# Side-chain choices in a minibinder against the molybdopterin synthase sulfur carrier subunit

The target is the sulfur carrier subunit of molybdopterin synthase from Pseudomonadota, a small protein that delivers sulfur during molybdenum cofactor biosynthesis. The site is a strand surface and its adjoining loops, where hydrophobic side chains lie among polar groups and exposed backbone.

Target sequence: MLDILYFASFREALGQSQEQLPLASYKTVSCLLDDLATRGDAWQHALSANPNLQIAVNQTIADRSTQLNAGDEVAFFPPVTGG

Starting minibinder, 94 residues: PSPETRAYHRRLARIAAKVIDALAKKRGVDEKQAQADRRGLAVYLQQYADQSGGSLRRAVRKLMASPIEDLQDEHKRYGIKSADELYDRLARAQ

All structures and binding outcomes here are computational estimates, and none has been measured. Each step is made on the running best and compared with it.

## Step 1: R39A

Binder R39, in helix 2, lies against target L5, Q59 and E73 and forms a salt bridge with E73. Alanine is predicted to improve binding greatly, and this variant becomes the running best.

A39 rests on target F7. Nearby, binder Q35 gains hydrogen bonds to target D3 and E73, and binder K32 reaches target Q18, although some packing on target I61 and V80 is lost. Removing the long side chain probably lets the helix settle better against the strands, which seems to outweigh the salt bridge.

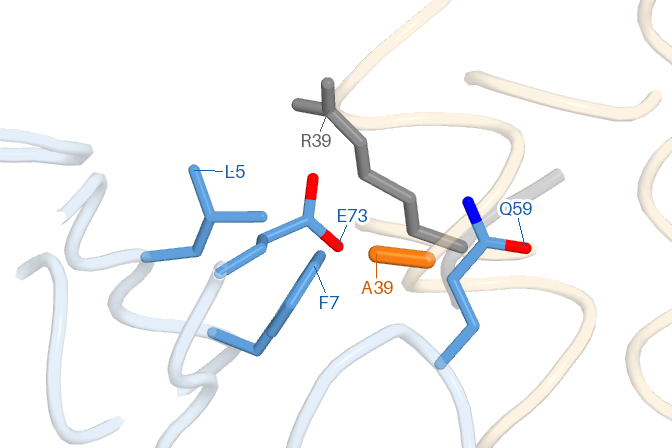
R39A beside target L5, F7, Q59 and E73, with the old side chain in gray, the new one in orange and target residues in blue. Each close-up shows one of several predicted models, with close polar atoms joined by dashes; a bond that most other predictions lack is treated as absent in the text.

## Step 2: D70Y

In helix 4, binder D70 hydrogen bonds to the backbone of target A8 and makes a salt bridge with target R11. Predicted binding is weaker with tyrosine, so D70 stays.

The ring meets target F7, but both polar interactions disappear. The added packing apparently cannot replace them.

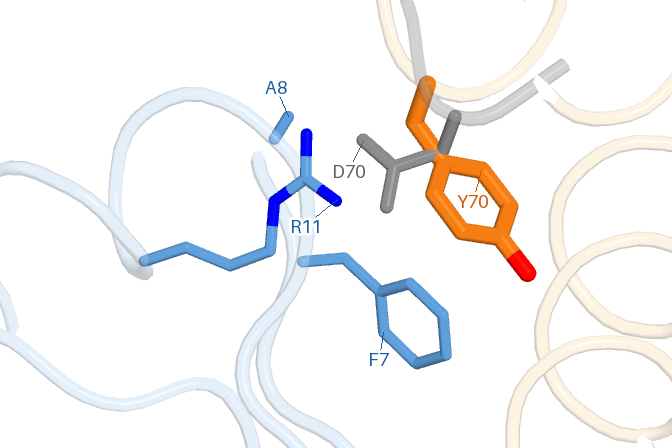
D70Y with target F7, A8 and R11.

## Step 3: Q51I

Binder Q51, in helix 2, forms a hydrogen bond with the backbone of target V80. Isoleucine is strongly disfavored by the calculation and is dropped.

The variant cannot be placed reliably on the target, so its contacts are unknown. An isoleucine side chain cannot hydrogen bond, which may be the cause.

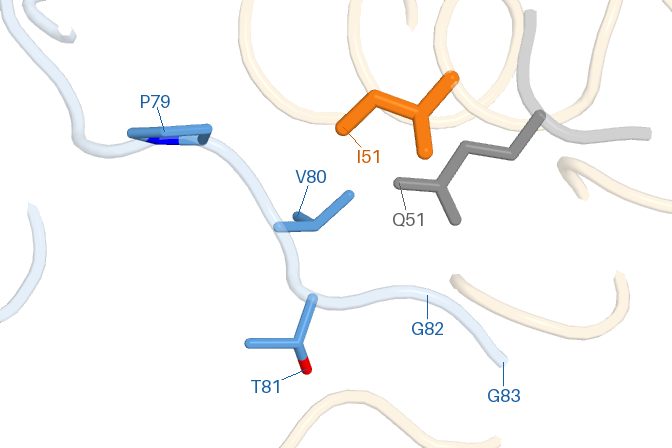
Q51I overlaid on the earlier design's pose, near target P79, V80, T81, G82 and G83.

## Step 4: D70K

This substitution reverses the charge of binder D70, the partner of target R11 and the A8 backbone. The variant scores far below the running best.

K70 leans on target F7 and keeps neither polar interaction, while binder Q47 loses contact with target F77, P78 and P79. Placing a positive charge near R11 plausibly adds to the cost.

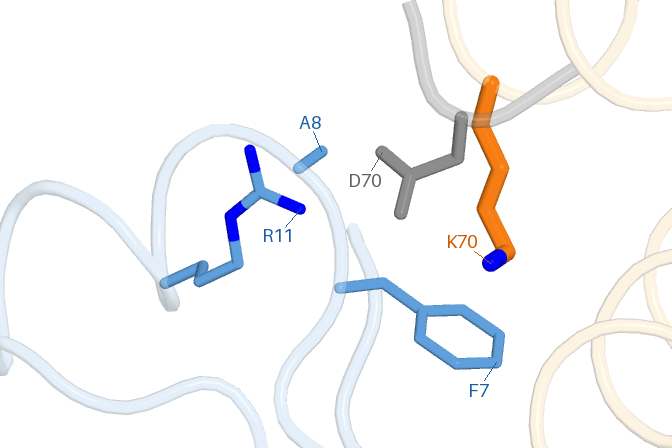
D70K beside target F7, A8 and R11.

## Step 5: A39I

Binder A39, whose methyl group sits on target F7, becomes a larger, branched residue. The substitution is predicted to impair binding, and alanine is retained.

I39 touches target L5, F7 and E73, but binder K32 leaves target Q18 and binder Q47 loses its bond to the target P78 backbone. The extra bulk may shift the helix, so more local contact need not mean a better fit.

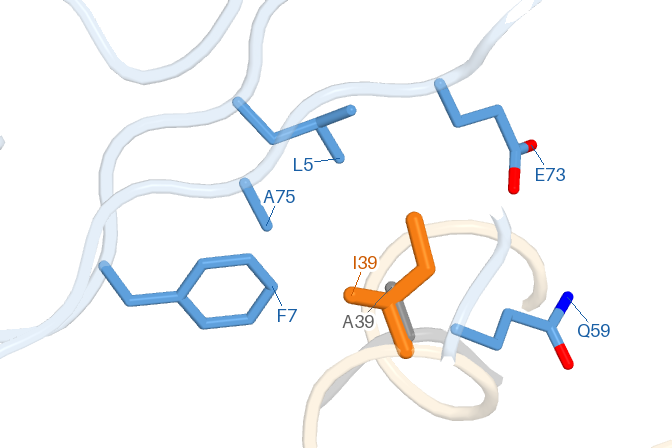
A39I among target L5, F7, Q59, E73 and A75.

## Step 6: Q51F

An aromatic ring replaces the binder amide that bonds to the backbone of target V80. This variant is predicted to bind much more weakly, so Q51 stays.

F51 only grazes target G82. Two differently shaped hydrophobic residues both fare poorly here, suggesting that the hydrogen bond is what matters.

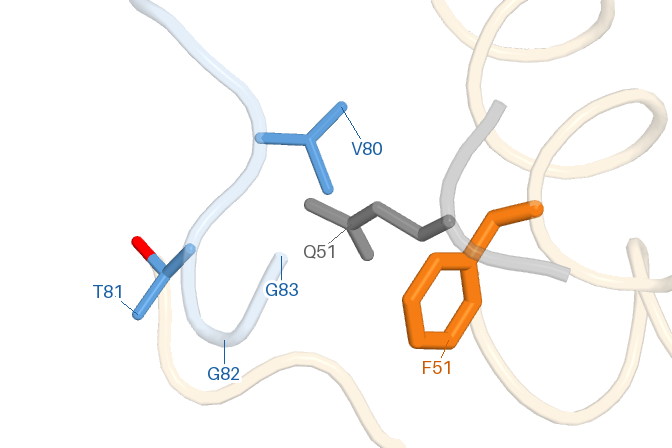
Q51F near target V80, T81, G82 and G83.

## Step 7: A17D + G40Q + V43A

Binder A17, in helix 1, brushes target Q59. In helix 2, G40 has marginal contact with target F7, and V43 rests against target F77. Predicted binding is far weaker for the combination, which is set aside.

D17 still hardly reaches Q59, Q40 meets F7, and A43 keeps contact with F77. Binder K32 loses target Q18, and binder Q47 loses target P78 and P79. Bulk at position 40 or an unpaired charge at 17 could be responsible, but the effects cannot be separated.

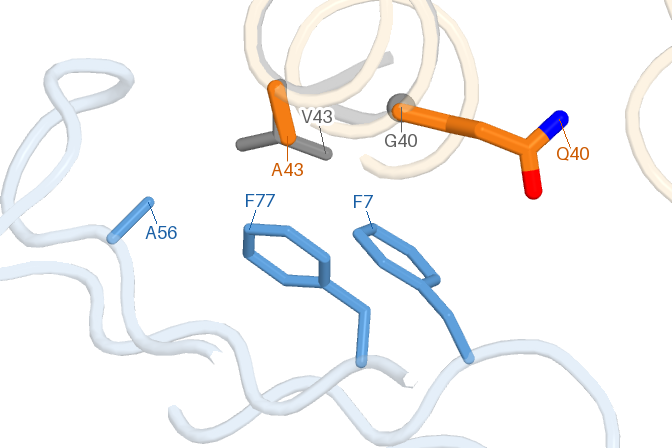
V43A + G40Q with target F7, A56 and F77.

## Step 8: Q35R + Y44L + L63A

In binder helix 2, Q35 hydrogen bonds to target D3 and E73, and Y44 lies on target V80. L63, in helix 3, has no consistent target contact. Together the substitutions score below the running best.

R35 forms salt bridges with both acids, L44 scarcely reaches V80, and A63 remains off the interface. Reduced packing at 44 may contribute, as may the arginine or a change within the binder's fold.

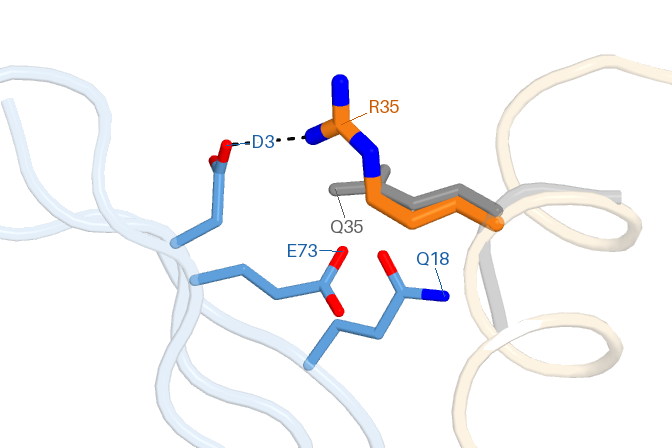
Q35R from the combined variant, with target D3, Q18 and E73.

## Step 9: K32S + R38Q + Q46H

All three positions are in binder helix 2. K32 contacts target Q18, R38 skims target Q59, and Q46 bonds to the backbone of target Q59 and I61 while resting against I61. The calculation strongly disfavors this set, and none of it is kept.

S32 has no lasting contact, Q38 remains marginal, and H46 retains the I61 packing without the hydrogen bonds. Binder A39 also leaves target F7. The missing backbone bonds are a likely cause, though this variant does not isolate them.

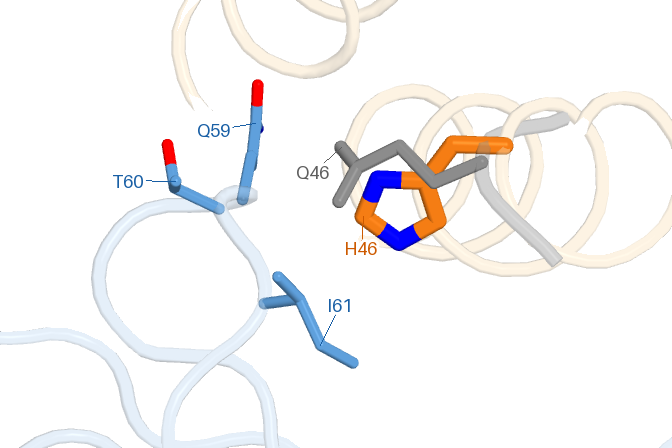
Q46H beside target Q59, T60 and I61.

## Step 10: R38S

Binder R38, with only a glancing contact to target Q59, is now changed alone. Serine is predicted to impair binding and is not carried forward.

S38 gains a hydrogen bond to Q59, while binder Q47 loses one to the target P78 backbone. The contacts offer no clear explanation, although serine's lower helix propensity might play a part.

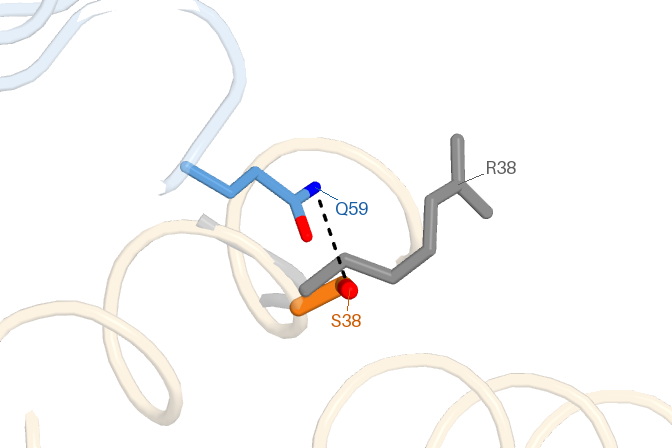
R38S next to target Q59.

## Step 11: A39G

Glycine removes the methyl group that binder A39 places on target F7. Predicted binding is much weaker, so alanine stays.

G39 makes only faint contact with target F7, Q59 and E73, and it may also loosen the helix. Alanine outranks arginine, isoleucine and glycine, probably because it fills a small space without crowding it.

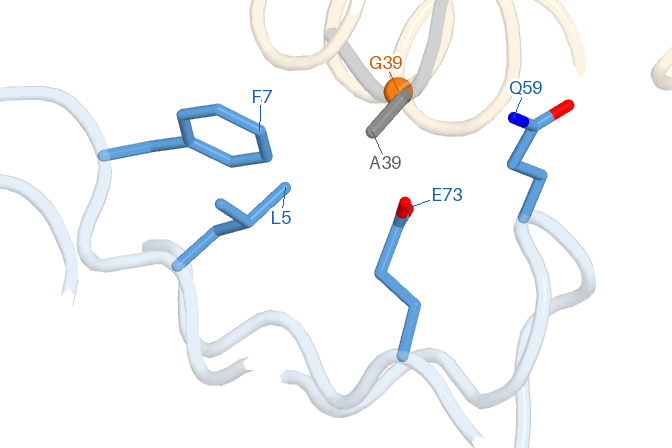
A39G among target L5, F7, Q59 and E73.

## Step 12: G40F + V43F + Y44M

Binder G40 lies just within reach of target F7, while V43 and Y44 contact target F77 and V80, respectively. The triple variant is predicted to bind more weakly and is dropped.

F40 meets target F7 and F77, F43 spans target Q54, I61 and F77, and M44 keeps V80. Binder Q47 exchanges its contacts with target F77, P78 and P79 for a hydrogen bond to Q54. The large rings may add packing at the expense of their neighbors' fit, but no single substitution can be blamed.

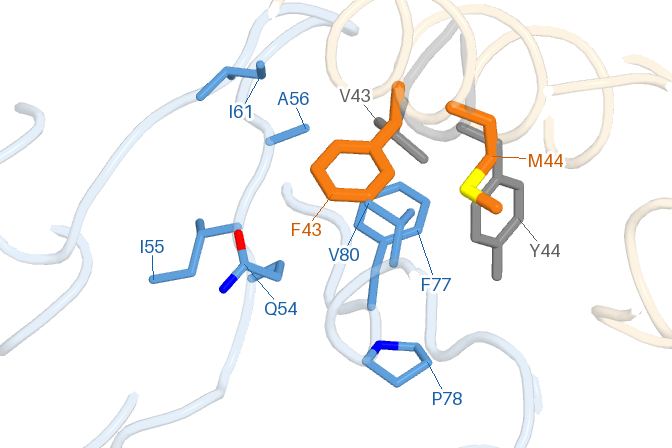
V43F + Y44M with target residues including Q54, I61, F77 and V80.

## Step 13: Q35R

Here arginine alone replaces binder Q35, the hydrogen-bond partner of target D3 and E73. It scores below the running best.

R35 makes salt bridges to both acids, so the contacts do not readily explain the result. Exposed salt bridges often yield little after the costs of shedding water and ordering a long side chain, and glutamine may simply fit better.

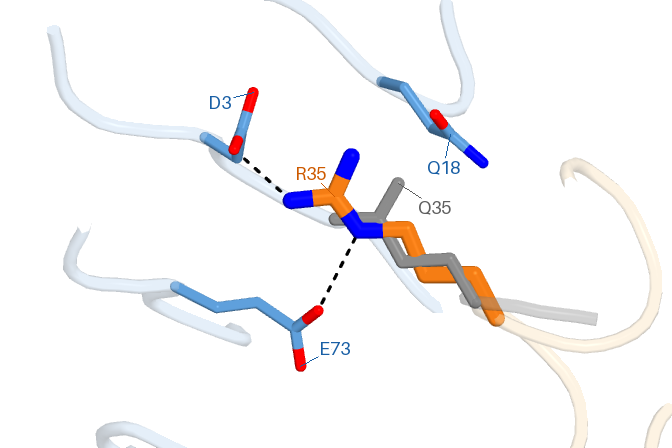
Q35R alone, with target D3, Q18 and E73.

## Step 14: R38Y

Tyrosine takes the place of binder R38, at the fringe of target Q59. The substitution is predicted to impair binding severely, and R38 is retained.

Y38 presses against Q59, but binder K32, A39 and Q47 lose their respective contacts with target Q18, F7 and P78. Accommodating the ring may displace helix 2.

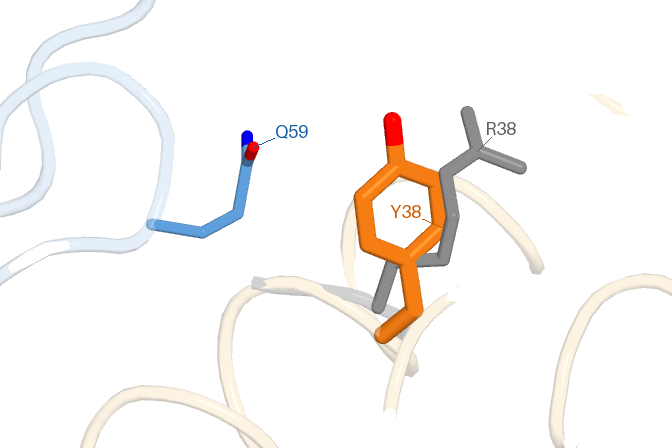
R38Y next to target Q59.

## Step 15: D70N

Asparagine keeps the shape of binder D70, which engages target A8 and R11, but removes its charge. It is disfavored by the calculation and is not kept.

N70 preserves the A8 backbone bond and loses the R11 salt bridge, suggesting that the charge itself is useful. Binder Q47 also loses target P78 and P79.

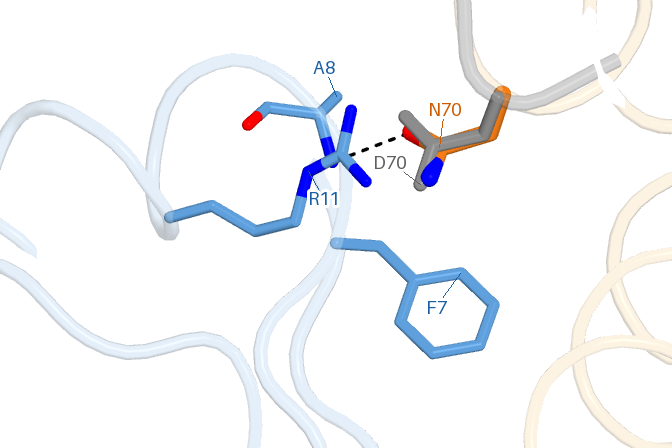
D70N with target F7, A8 and R11.

## Step 16: D70W

A large indole replaces the binder carboxylate that links the target A8 backbone and R11. Predicted binding is weaker, leaving the running best unchanged.

W70 lies against target F7 and R11 with neither polar interaction. As with tyrosine, aromatic surface seems a poor exchange for a well-placed acid.

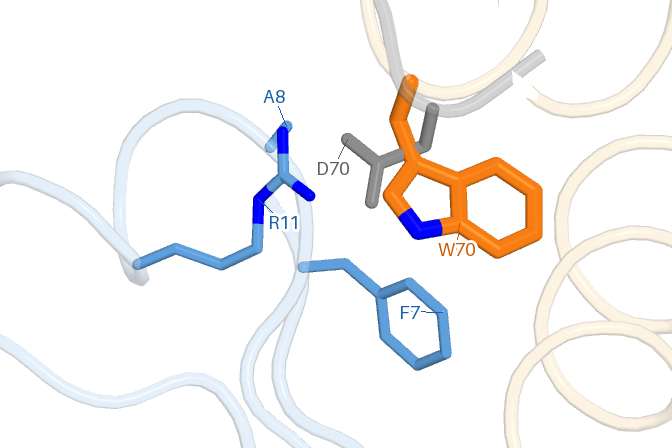
D70W near target F7, A8 and R11.

## Step 17: Q46M

Binder Q46, which bonds to the backbone of target Q59 and I61, becomes a nonpolar residue of similar length. The variant scores far below the running best.

M46 merely brushes Q59. Binder A13 and A39 lose target Q59 and F7, respectively, and a new salt bridge from binder D73 to target R11 does not compensate. The glutamine amide, able to donate and accept hydrogen bonds, probably anchors the helix, consistent with step 9.

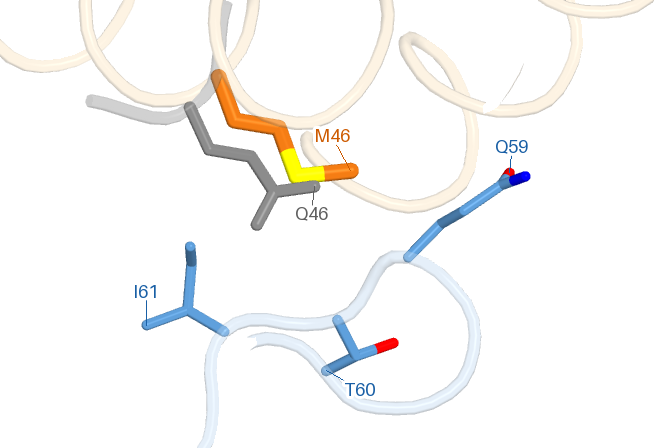
Q46M beside target Q59, T60 and I61.

## Step 18: L12Y + A17S + V43G

In binder helix 1, L12 has no regular target contact and A17 just reaches target Q59. In helix 2, V43 sits on target F77. The combination is predicted to bind more tightly, and all three substitutions join the running best.

Y12 stays off the interface, S17 hydrogen bonds to Q59, and G43 lightly touches target I61 and F77. Binder Y44 gains target F7 and F77, and binder Q46 gains target T60. Removing valine may make room for this arrangement, but credit belongs to the set. Binder K32 loses target Q18 and binder Q47 loses target F77 and P78, so those contacts appear dispensable.

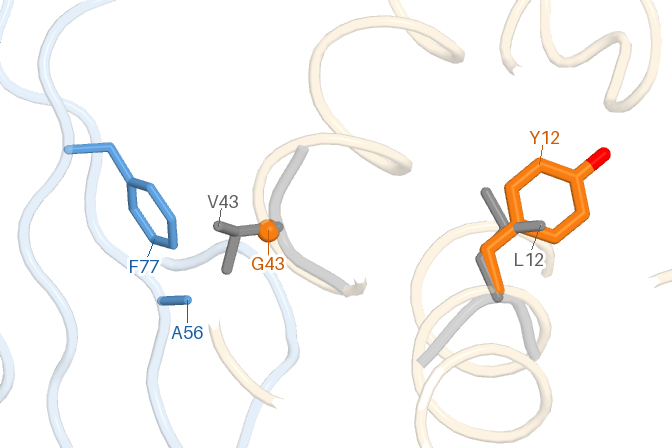
V43G + L12Y with target A56 and F77.

## Step 19: S17M

Methionine replaces binder S17 and removes its hydrogen bond to target Q59. Predicted binding is essentially unchanged, and the running best keeps serine.

M17 rests against Q59 instead. Either the two kinds of contact are worth about the same, or neither contributes much.

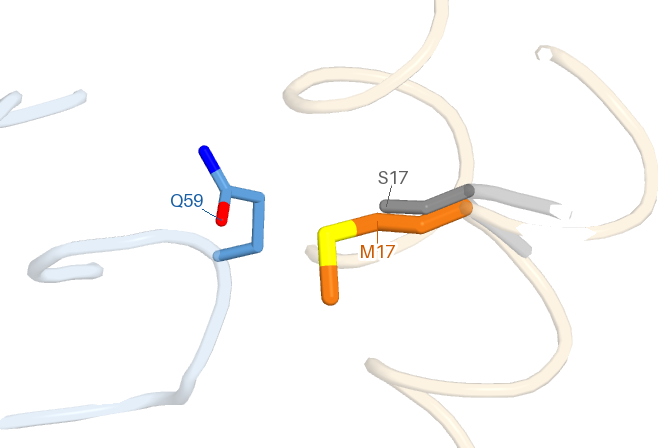
S17M next to target Q59.

## The overall best design

The design from step 18 ranks highest. It carries L12Y + A17S + R39A + V43G, and its predicted binding is far stronger than that of the start, with a confidently modelled interface.

Final sequence: PSPETRAYHRRYARIASKVIDALAKKRGVDEKQAQADRAGLAGYLQQYADQSGGSLRRAVRKLMASPIEDLQDEHKRYGIKSADELYDRLARAQ

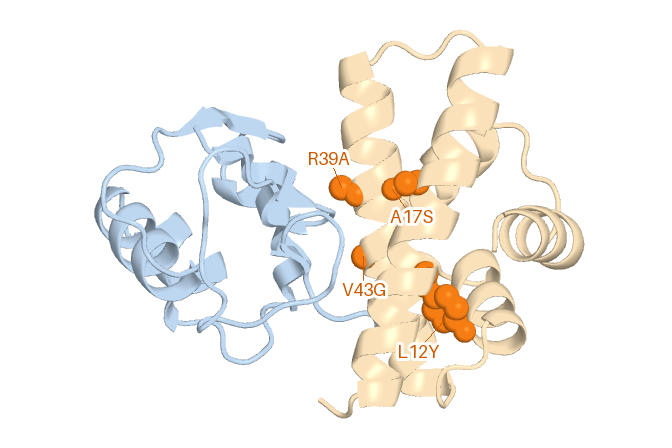
The final complex, with the target in pale blue, the binder in pale orange and side chains that differ from the start as orange spheres.

## What this target wants from a binder

The predictions favor polar side chains that engage the target's exposed backbone: binder Q46 at target Q59 and I61, and binder D70 at target A8, where its charge also pairs with R11. Glutamine is strongly preferred to the hydrophobic residues tried at binder position 51, although its bond to target V80 is not among the final design's main contacts. Binder Q35 is favored over arginine opposite target D3 and E73.

Over the hydrophobic patch, the predictions favor a helix with a low profile. Alanine at binder position 39 suits target F7, and the best design has glycine at 40 and 43, though those two positions were varied only in combinations. Beside them, binder Y44 covers target F7, F77 and V80, while binder Q47, Y48 and I68, none of which was varied, also contact V80. Near target Q59, binder position 17 accepts serine or methionine, whereas 38 does best with arginine despite little direct contact.

The calculations argue against bulk or glycine at 39, removing or reversing the charge at 70, and trading backbone hydrogen bonds for hydrophobic surface. Extra local contacts often accompany weaker predicted binding, so judge each side chain by how the whole helix sits on the target.